# Fitting a helical minibinder to DEHA2F13706p

The site on DEHA2F13706p posed a problem of mixed chemistry. Acidic, basic and amide side chains lay close together along a helix, flanked by loops offering backbone groups and small nonpolar patches. A binder had to repay the cost of stripping water from this surface while accommodating both signs of charge.

Target sequence: MGRKLISSGSTFEKEIGYSRAVVVGEMVFVSGTTGYDYTTMEISDNVIEQADQTIRNIENALVEAGSCLQDVVKVTYILPDASEFERCWPTLRKYFGNIKPAATMISAKLADISMKIEIEVIALKVH

Starting minibinder, 88 residues: GNDGEGPSEEQRERAAEILERALENFMEELEKLMKRIEELLEEAMESDDEEEREEALEFIKKLIERFIKIQAKRFKAVIEYIEEMLNQ

The two are predicted to dock like this:
């Protein structure tokens, strides 16, 4: 089964051997993504703003993979502080409210203390 | 591509939606870039340290170069996605 690797071109991808996303047939697997703003090279200290930026980063990866947010069938939310999850609900509803993907939320530490949310998605290209 | 009978009205509307979303995102990202550059320029112009000014200008150059590269790659992907959809 052939694979198409989506790369952001970062040095980190080469150092540990990961892709921004992997396309296998009609399935798209997007790596765990955080709210780093690659345009300004900053990350917000607000979990709501991080959630919004994270989903925008995921959307960009999906577009590069020939997909879109409407194709998302599974989402996993990872927050170091589970009590912050409810603050993100309006933002999550803005992007996923009509898509209604299968969802998991867990609490766990992330790679950097500034990261308040990380999101992973799986999409199925049907459009 | 195959433009014989041509894409359906639904395919044309979908392609327009995809392109419109990409253009909206580009405009939003451009506004963020311009605001960030303005901040960096103001800081550089107020600094008495020549090295800090040079570092800020080099950072601005990198932001602009990365933005252009990223946006070009994204629009290429959008066009390819639309081409694949319309040729089905």
């Amino acid at each position: 089964m052939g694979r198409k690797l989506i790369s952001s071109g970062s040095t980190f991808e080469k150092e540990i051997g990961y892709s921004r996303a992997v396309v296998v047939g009609e399935m798209v697997f997007v790596s765990g993504t955080t709210g780093y703003d690659y345009t300004t090279m900053e990350i917000s200290d607000n979990v709501i703003e991080q959630a919004d930026q994270t989903i925008r980063n995921i959307e960009n990866a999906l577009v590069e993979a020939g997909s879109c947010l409407q194709d998302v069938v599974k989402v996993t939310y990872i927050l170091p502080d589970a009590s912050e999850f409810e603050r993100c609900w309006p933002t999550l509803r803005k992007y996923f409210g009509n898509i209604k993907p299968a969802a998991t939320m867990i609490s766990a530490k992330l790679a950097d203390i500034s990261m308040k949310i990380e999101i992973e998605v799986i999409a199925l290209k049907v459009h | 591509g195959n433009d014989g009978e041509g894409p359906s009205e639904e395919q044309r509307e979908r392609a327009a939606e995809i392109l419109e979303r990409a253009l909206e995102n580009f405009m939003e990202e451009l506004e963020k870039l311009m605001k960030r550059i303005e901040e960096l320029l103001e800081e550089a112009m107020e600094s008495d340290d020549e090295e800090e000014r040079e570092e800020a200008l080099e950072f601005i150059k990198k932001l602009i170069e990365r933005f252009i590269k990223i946006q070009a790659k994204r629009f290429k992907a959008v066009i390819e996605y639309i081409e694949e959809m319309l040729n089905q």

Structures and binding outcomes alike were computed, and nothing was measured.

At the start, binder helix 1 ran past target Glu59 and Arg56 toward the target loop spanning Asp37 to Glu42. Helix 2 reached from that loop to target Asn60, Glu64 and Gly66. At each step, a script made one or more replacements in the working design, the best binder so far, and the variant was compared with it.

## The polar center and its neighboring loop

In step 1, the R74M variant was predicted to bind far worse. Binder Arg74, on helix 2, had hydrogen-bonded to target Asn60 and rested against it, whereas the variant could not be placed reliably. Methionine is long but lacks arginine's hydrogen-bond donors, which suggested that the polar tip mattered.

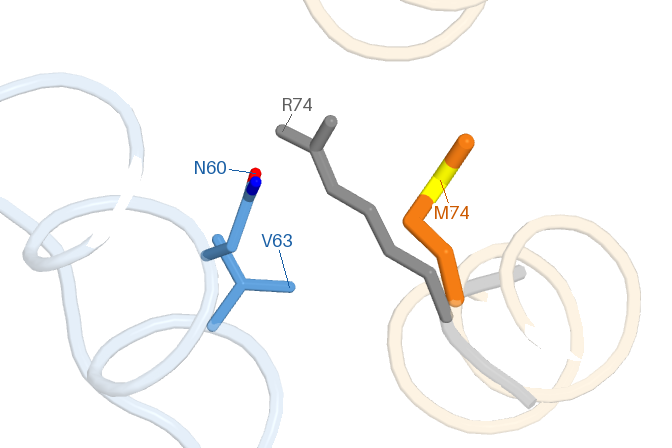
R74M laid onto the earlier pose near target Asn60 and Val63, with the old side chain gray, the new one orange and target residues blue. Throughout, dashed lines are the polar contacts of just the one model drawn; the description keeps to bonds found in a majority of the models.

Step 2 tried N25R+E28K+L33R+L63W. Predicted verdict: a large loss. Binder Asn25 and Glu28 had held target Arg56 through a hydrogen bond and a salt bridge, while binder Leu33 and Leu63 had covered target Thr39 and Met41, respectively. No dependable arrangement remained. Added positive charge near target Arg56 was a plausible cause, though no replacement was isolated.

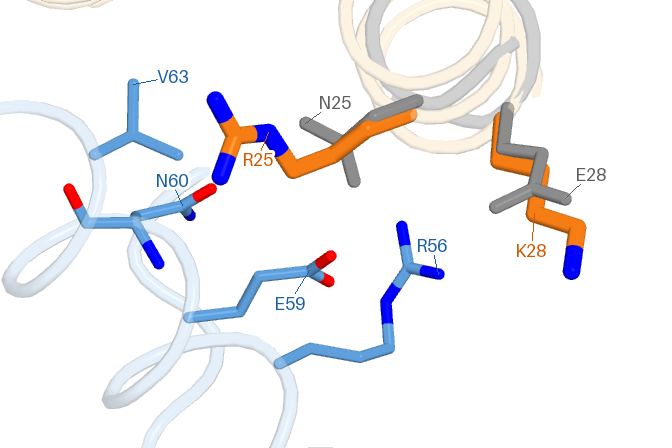
N25R and E28K laid onto the earlier pose, with target Arg56, Glu59, Asn60 and Val63.

Introduced alone in step 3, E28R severely impaired predicted binding. Binder Glu28 had lain against target Arg56 in a salt bridge, and reversing its charge left the binding geometry uncertain. Either the missing bridge or repulsion between the arginines could have been responsible.

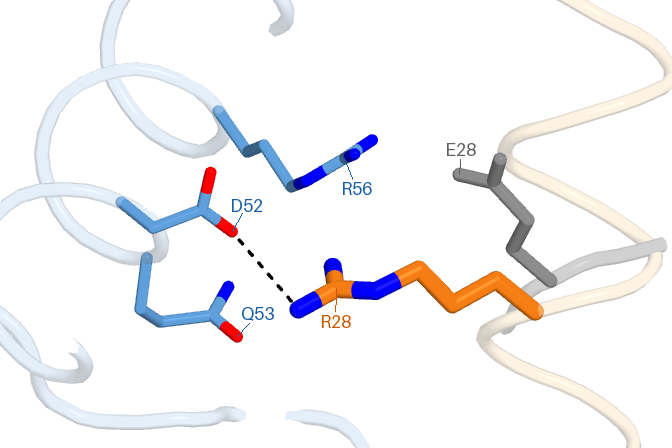
E28R beside target Asp52, Gln53 and Arg56.

Summed up briefly, the prediction for E29Q+F67G+A77G in step 4 was much worse. Binder Glu29 had bonded to target Thr39 and Arg56, despite sitting near the target's acidic Asp37. Binder Phe67 and Ala77 had touched target Thr39 and Glu64, respectively. The variant found no convincing placement. Two glycines may have removed packing and loosened helix 2, but their effect could not be separated from the lost charge.

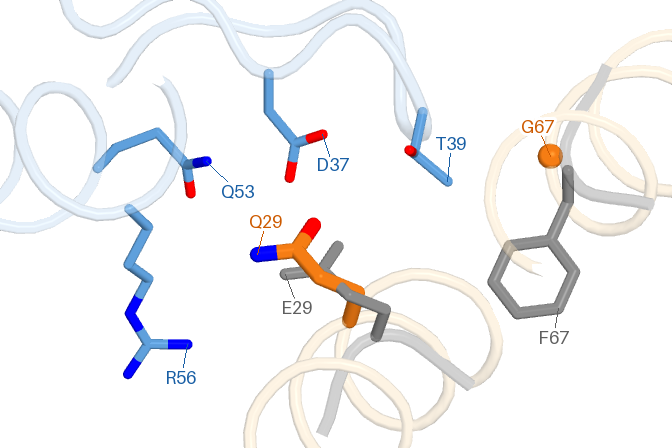
E29Q and F67G with target Asp37, Thr39, Gln53 and Arg56.

The R14L+F59Y+F67L variant of step 5 was expected to bind about equally well. Binder Leu14 settled against target Gln70 and His127, where arginine had made only glancing contact with that edge. Binder Tyr59 drew back from target Met41, and binder Leu67 preserved the contact with target Thr39. Gains and losses may have cancelled, and the starting design stayed.

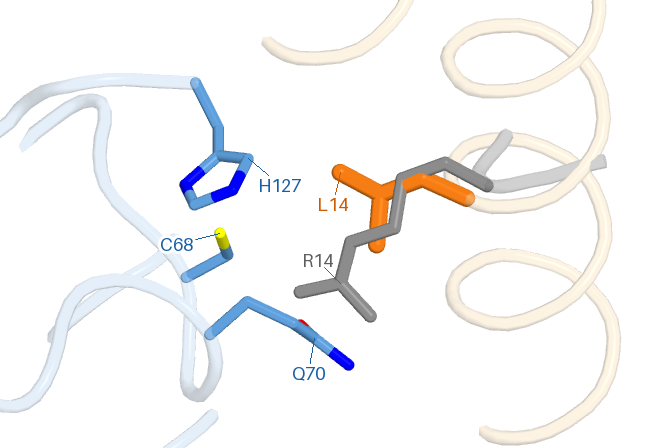
R14L with target Cys68, Gln70 and His127, the old binder laid onto the new pose.

Step 6 tested R74N. Computed verdict: a large loss. The hydrogen bond and packing between binder Arg74 and target Asn60 gave way to an unresolved interface. Asparagine can donate hydrogen bonds but is short, so together with R74M this implied a need for both reach and polarity.

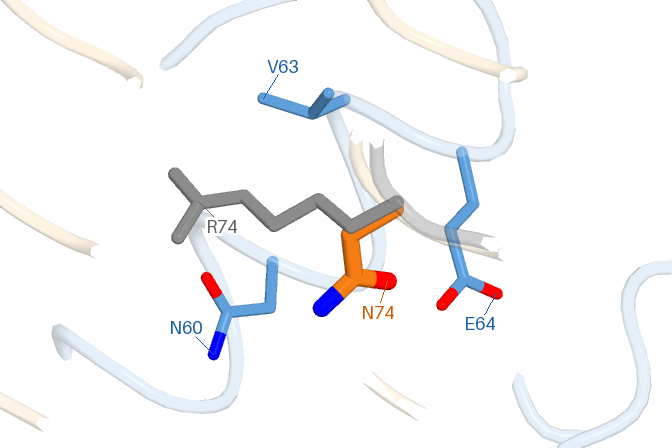
R74N laid onto the earlier pose, with target Asn60, Val63 and Glu64.

When introduced in step 7, R36H+F67I+V78T sharply weakened modelled binding. Binder Arg36 had bonded to the backbone of target Thr40 and paired with target Glu42. Binder Phe67 had covered target Thr39, and binder Val78 had grazed target Val63. No trustworthy complex emerged. Histidine, shorter and mostly uncharged, probably could not do arginine's work, although the other replacements may have contributed.

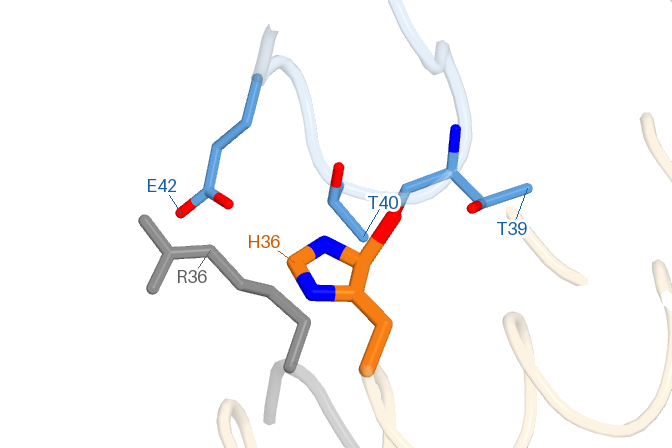
R36H with target Thr39, Thr40 and Glu42.

## The rim around target Gly66 and Cys68

In short, the prediction for E17Y+R66N+K73R+Y81L in step 8 was far better. Binder Tyr17 lay against target Cys68 and Gln70, where glutamate had found no lasting partner. Binder Asn66 turned a marginal contact into a hydrogen bond to the backbone of target Tyr38 and packing against target Met41. Binder Arg73 kept lysine's links to target Ser7 and Glu64, and binder Leu81 stayed on target Gly66.

Nearby, binder Ile18 gained contact with target Cys68, and binder Asn25 moved its hydrogen bond from target Arg56 to Glu59. A closer fit at both ends of the site could explain the gain, without singling out one replacement. All four entered the working design.

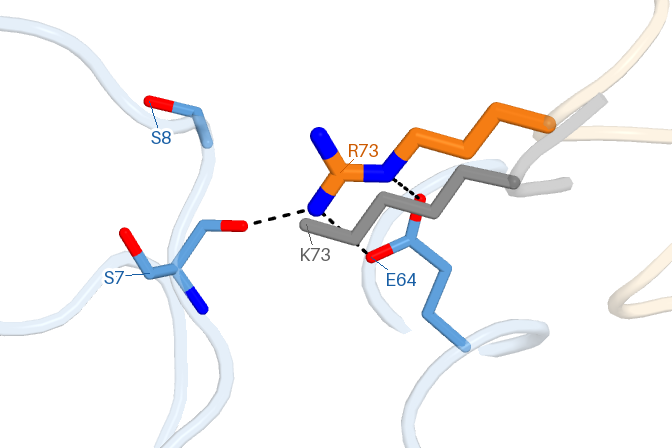
K73R with target Ser7, Ser8 and Glu64.

In step 9, the F59Y+K62R+L81F variant was predicted to bind about as well as the working design. Binder Tyr59 and Arg62 only brushed target Met41, which their predecessors had pressed against, while binder Phe81 still covered target Gly66. New contacts from binder Arg14 and Ile18 to that glycine may have compensated. The replacements were not kept.

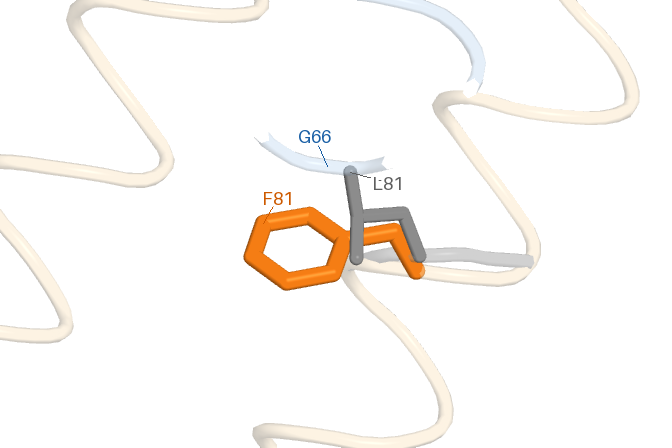
L81F at target Gly66, the old binder laid onto the new pose.

Step 10 examined I18K+E29N+R74F. Predicted verdict: a heavy loss. Binder Lys18 exchanged packing on target Cys68 for a backbone hydrogen bond to target Gly66, and binder Asn29 remained peripheral. Binder Phe74 touched target Asn60 but could not supply arginine's hydrogen bond. That agreed with the earlier replacements of binder Arg74, though the cause was not isolated here.

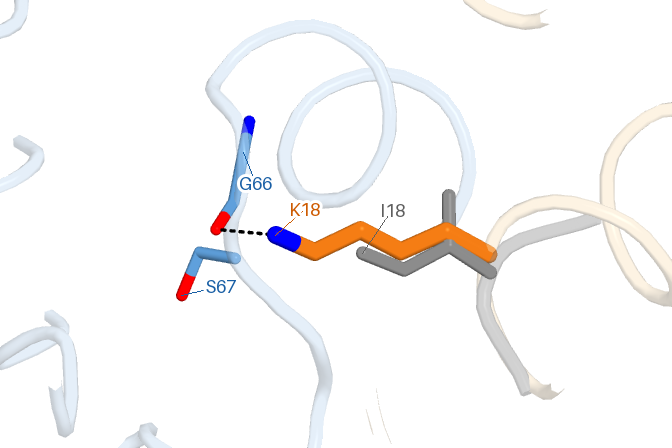
I18K with target Gly66 and Ser67, the old binder laid onto the new pose.

Introduced in step 11, I18R+E28I+L33M+F67N had little effect on computed binding. Binder Arg18 spanned target Gly66 and Cys68, binder Ile28 made fuller contact with target Arg56, and binder Asn67 added a hydrogen bond to the backbone of target Thr39. However, binder Met33 sat more loosely there than leucine had, and helix 2 lost packing on target Glu64 and Gly66. The trade appeared even, and the working design stood.

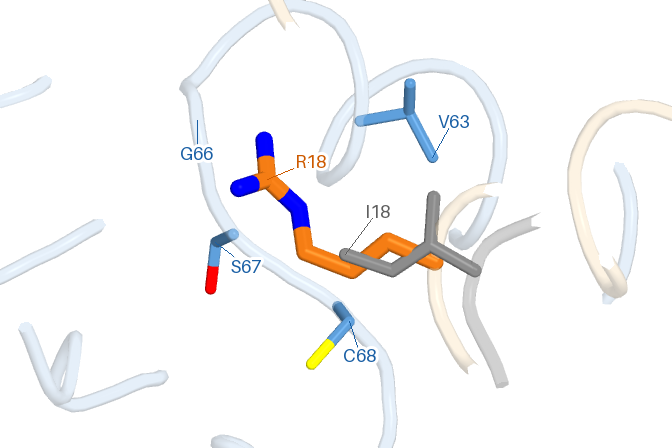
I18R with target Val63, Gly66, Ser67 and Cys68.

In a word, the prediction for R21Q+A77K+L81I in step 12 was worse. Binder Gln21 still touched target Glu59 but lost arginine's salt bridge. Binder Lys77 retained packing on target Val63 and Glu64 while bringing positive charge near target Lys4. Either electrostatic change might have outweighed the added contact between binder Ile81 and target Val63.

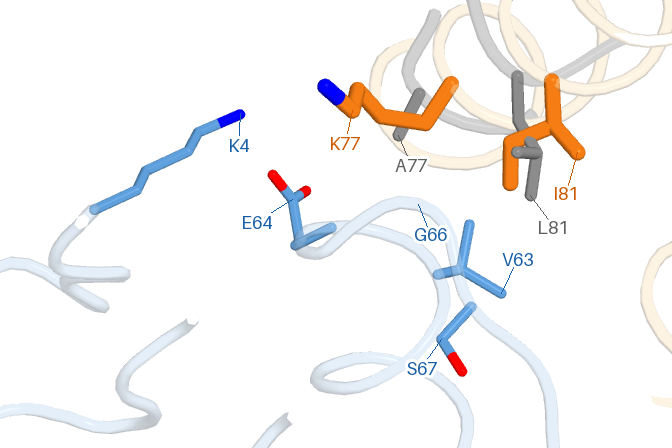
A77K and L81I with target Lys4, Val63, Glu64, Gly66 and Ser67.

The Y17D variant of step 13 was expected to bind worse. Binder Asp17 hydrogen-bonded to target Gln70 but gave up the ring's packing against target Cys68 and Gln70. Farther away, the salt bridge from binder Lys32 to target Asp37 disappeared. Broad coverage of this rim seemed worth more than a polar bond for which water could compete.

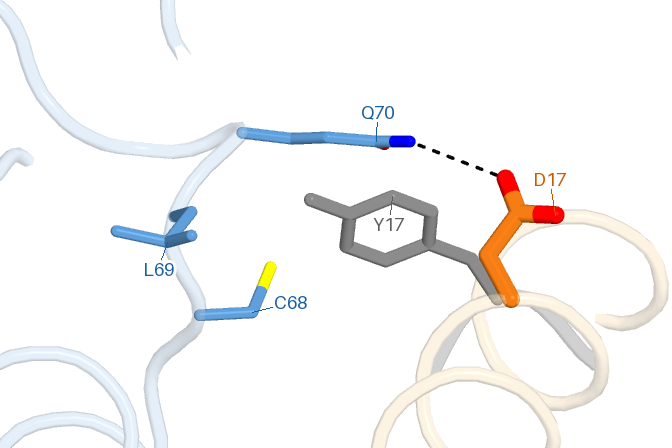
Y17D with target Cys68, Leu69 and Gln70.

Step 14 tried Y17V+E28T+E29R+L81N. Modelled verdict: a large loss. Binder Val17 scarcely reached the patch that tyrosine had covered, and binder Thr28, like the glutamate before it, only skimmed target Arg56. Binder Arg29 and Asn81 gained hydrogen bonds to target Thr39 and the target's Ser67 backbone, respectively. These apparently failed to offset the lost packing, or perhaps the added positive charge near target Arg56.

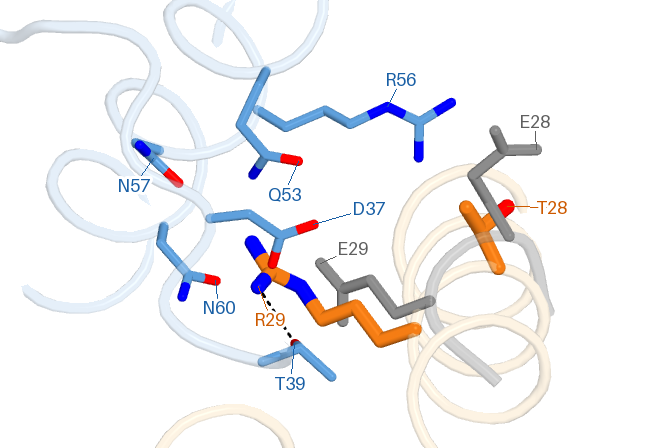
E29R and E28T with target Asp37, Thr39, Gln53, Arg56, Asn57 and Asn60.

## The middle of binder helix 1

Introduced alone in step 15, E28N improved predicted binding. Binder Glu28 had by then only a faint contact with target Arg56, whereas asparagine lay against it. That arginine also gained a salt bridge from binder Glu24 and a hydrogen bond from binder Asn25, so the smaller, neutral side chain may have let its neighbors engage. An acid was evidently dispensable at binder position 28 in this background, making repulsion the likelier reading of E28R. The working design took up E28N.

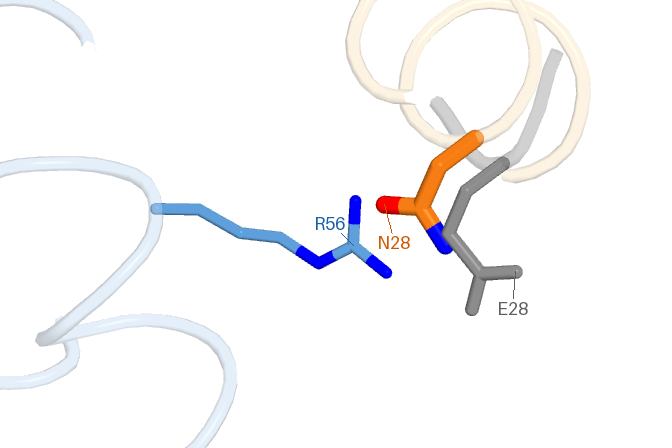
E28N beside target Arg56.

The one-word prediction for L23V in step 16 was neutral. Neither leucine nor valine at this helix 1 position had a persistent target contact, consistent with a site outside the interface. Binder Leu23 was retained.

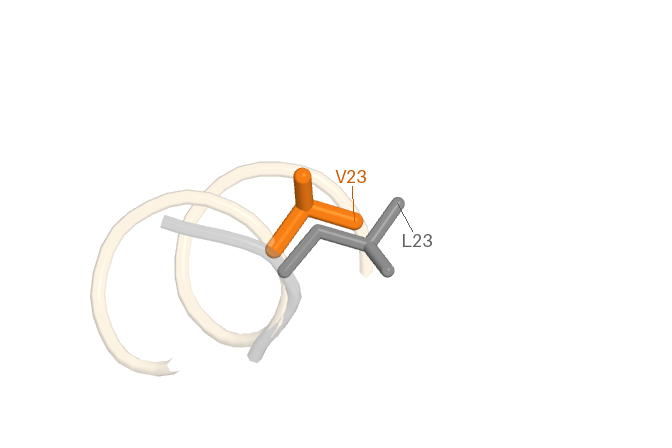
L23V, with no target residue near enough to be drawn.

## The patches at target Val63 and Thr39

In step 17, the E29D+A72T+A77Y variant was predicted to bind better. Binder Tyr77 rested on target Val63 and Glu64, as alanine had, while binder Asp29 remained marginal and binder Thr72 had no steady partner. Binder Ile70 regained packing on target Tyr38, and binder Phe67 lost its hold on target Thr39. The larger ring may have buried more surface, but the contacts did not clearly explain the gain. All three replacements were carried forward.

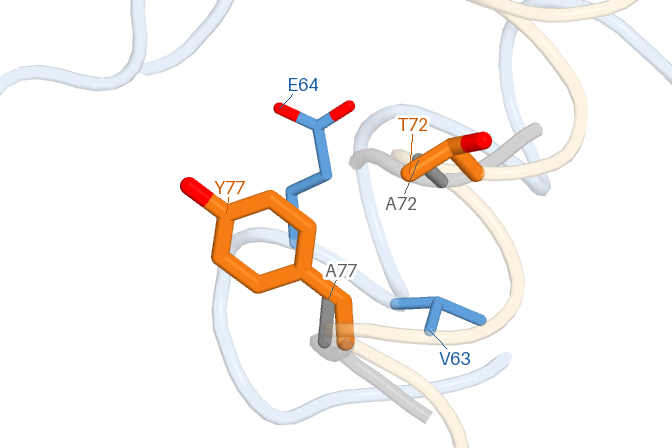
A77Y and A72T with target Val63 and Glu64.

Step 18 tested L33Y. Computed verdict: a large loss. Binder Leu33 had fitted against target Thr39, which tyrosine hardly touched, and the salt bridge from binder Glu24 to target Arg56 also vanished. The rigid ring may have suited this spot poorly and shifted helix 1, so leucine stayed.

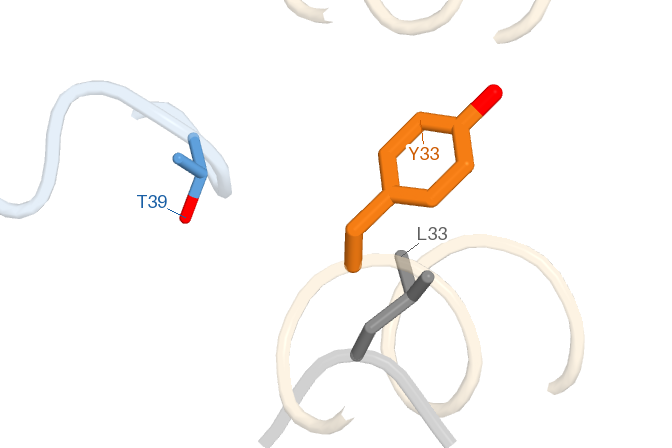
L33Y beside target Thr39.

## The whole interface

The best design came from step 17 and carried E17Y+E28N+E29D+R66N+A72T+K73R+A77Y+Y81L. It was predicted to bind far better than the start, with a confidently modelled interface.

Final sequence: GNDGEGPSEEQRERAAYILERALENFMNDLEKLMKRIEELLEEAMESDDEEEREEALEFIKKLIENFIKIQTRRFKYVIELIEEMLNQ

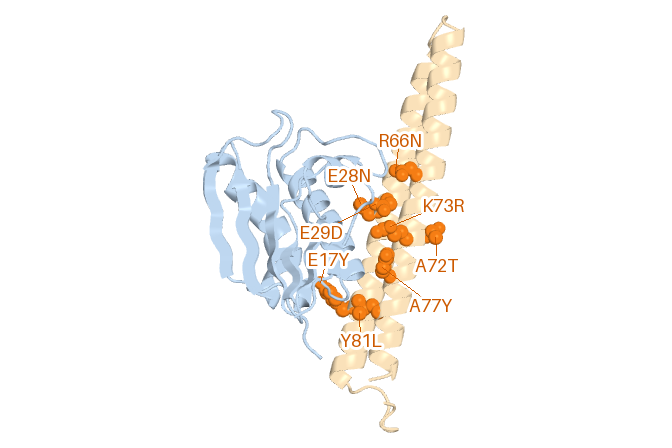
The final complex, with the target pale blue, the binder pale orange and side chains that differ from the start as orange spheres.

At the center, the predictions favored binder Arg74 as a long hydrogen-bond donor to target Asn60, and neutral binder Asn28 against target Arg56. Binder Arg21, Glu24 and Asn25 completed the polar network around target Arg56 and Glu59.

At the loop, they favored aliphatic binder Leu33 on target Thr39. The best model also paired binder Lys32 and Arg36 with target Asp37 and Glu42, bonded binder Asn66 to the backbone of target Tyr38, and surrounded target Met41 with binder Phe59, Lys62 and Leu63. On the opposite rim, broad packing was preferred, most clearly from binder Tyr17 over target Cys68 and Gln70. Binder Ile18, Arg73, Tyr77 and Leu81 covered the adjoining surface, though these positions were only changed in combinations.

The predictions argued against removing the reach or polar tip of binder Arg74, and against positive charge at binder position 28, tyrosine at 33 or a small side chain at 17. Evidence against glycines in helix 2 and lysine near target Lys4 was less direct. Extra hydrogen bonds did not reliably improve predicted binding when existing packing was lost with them.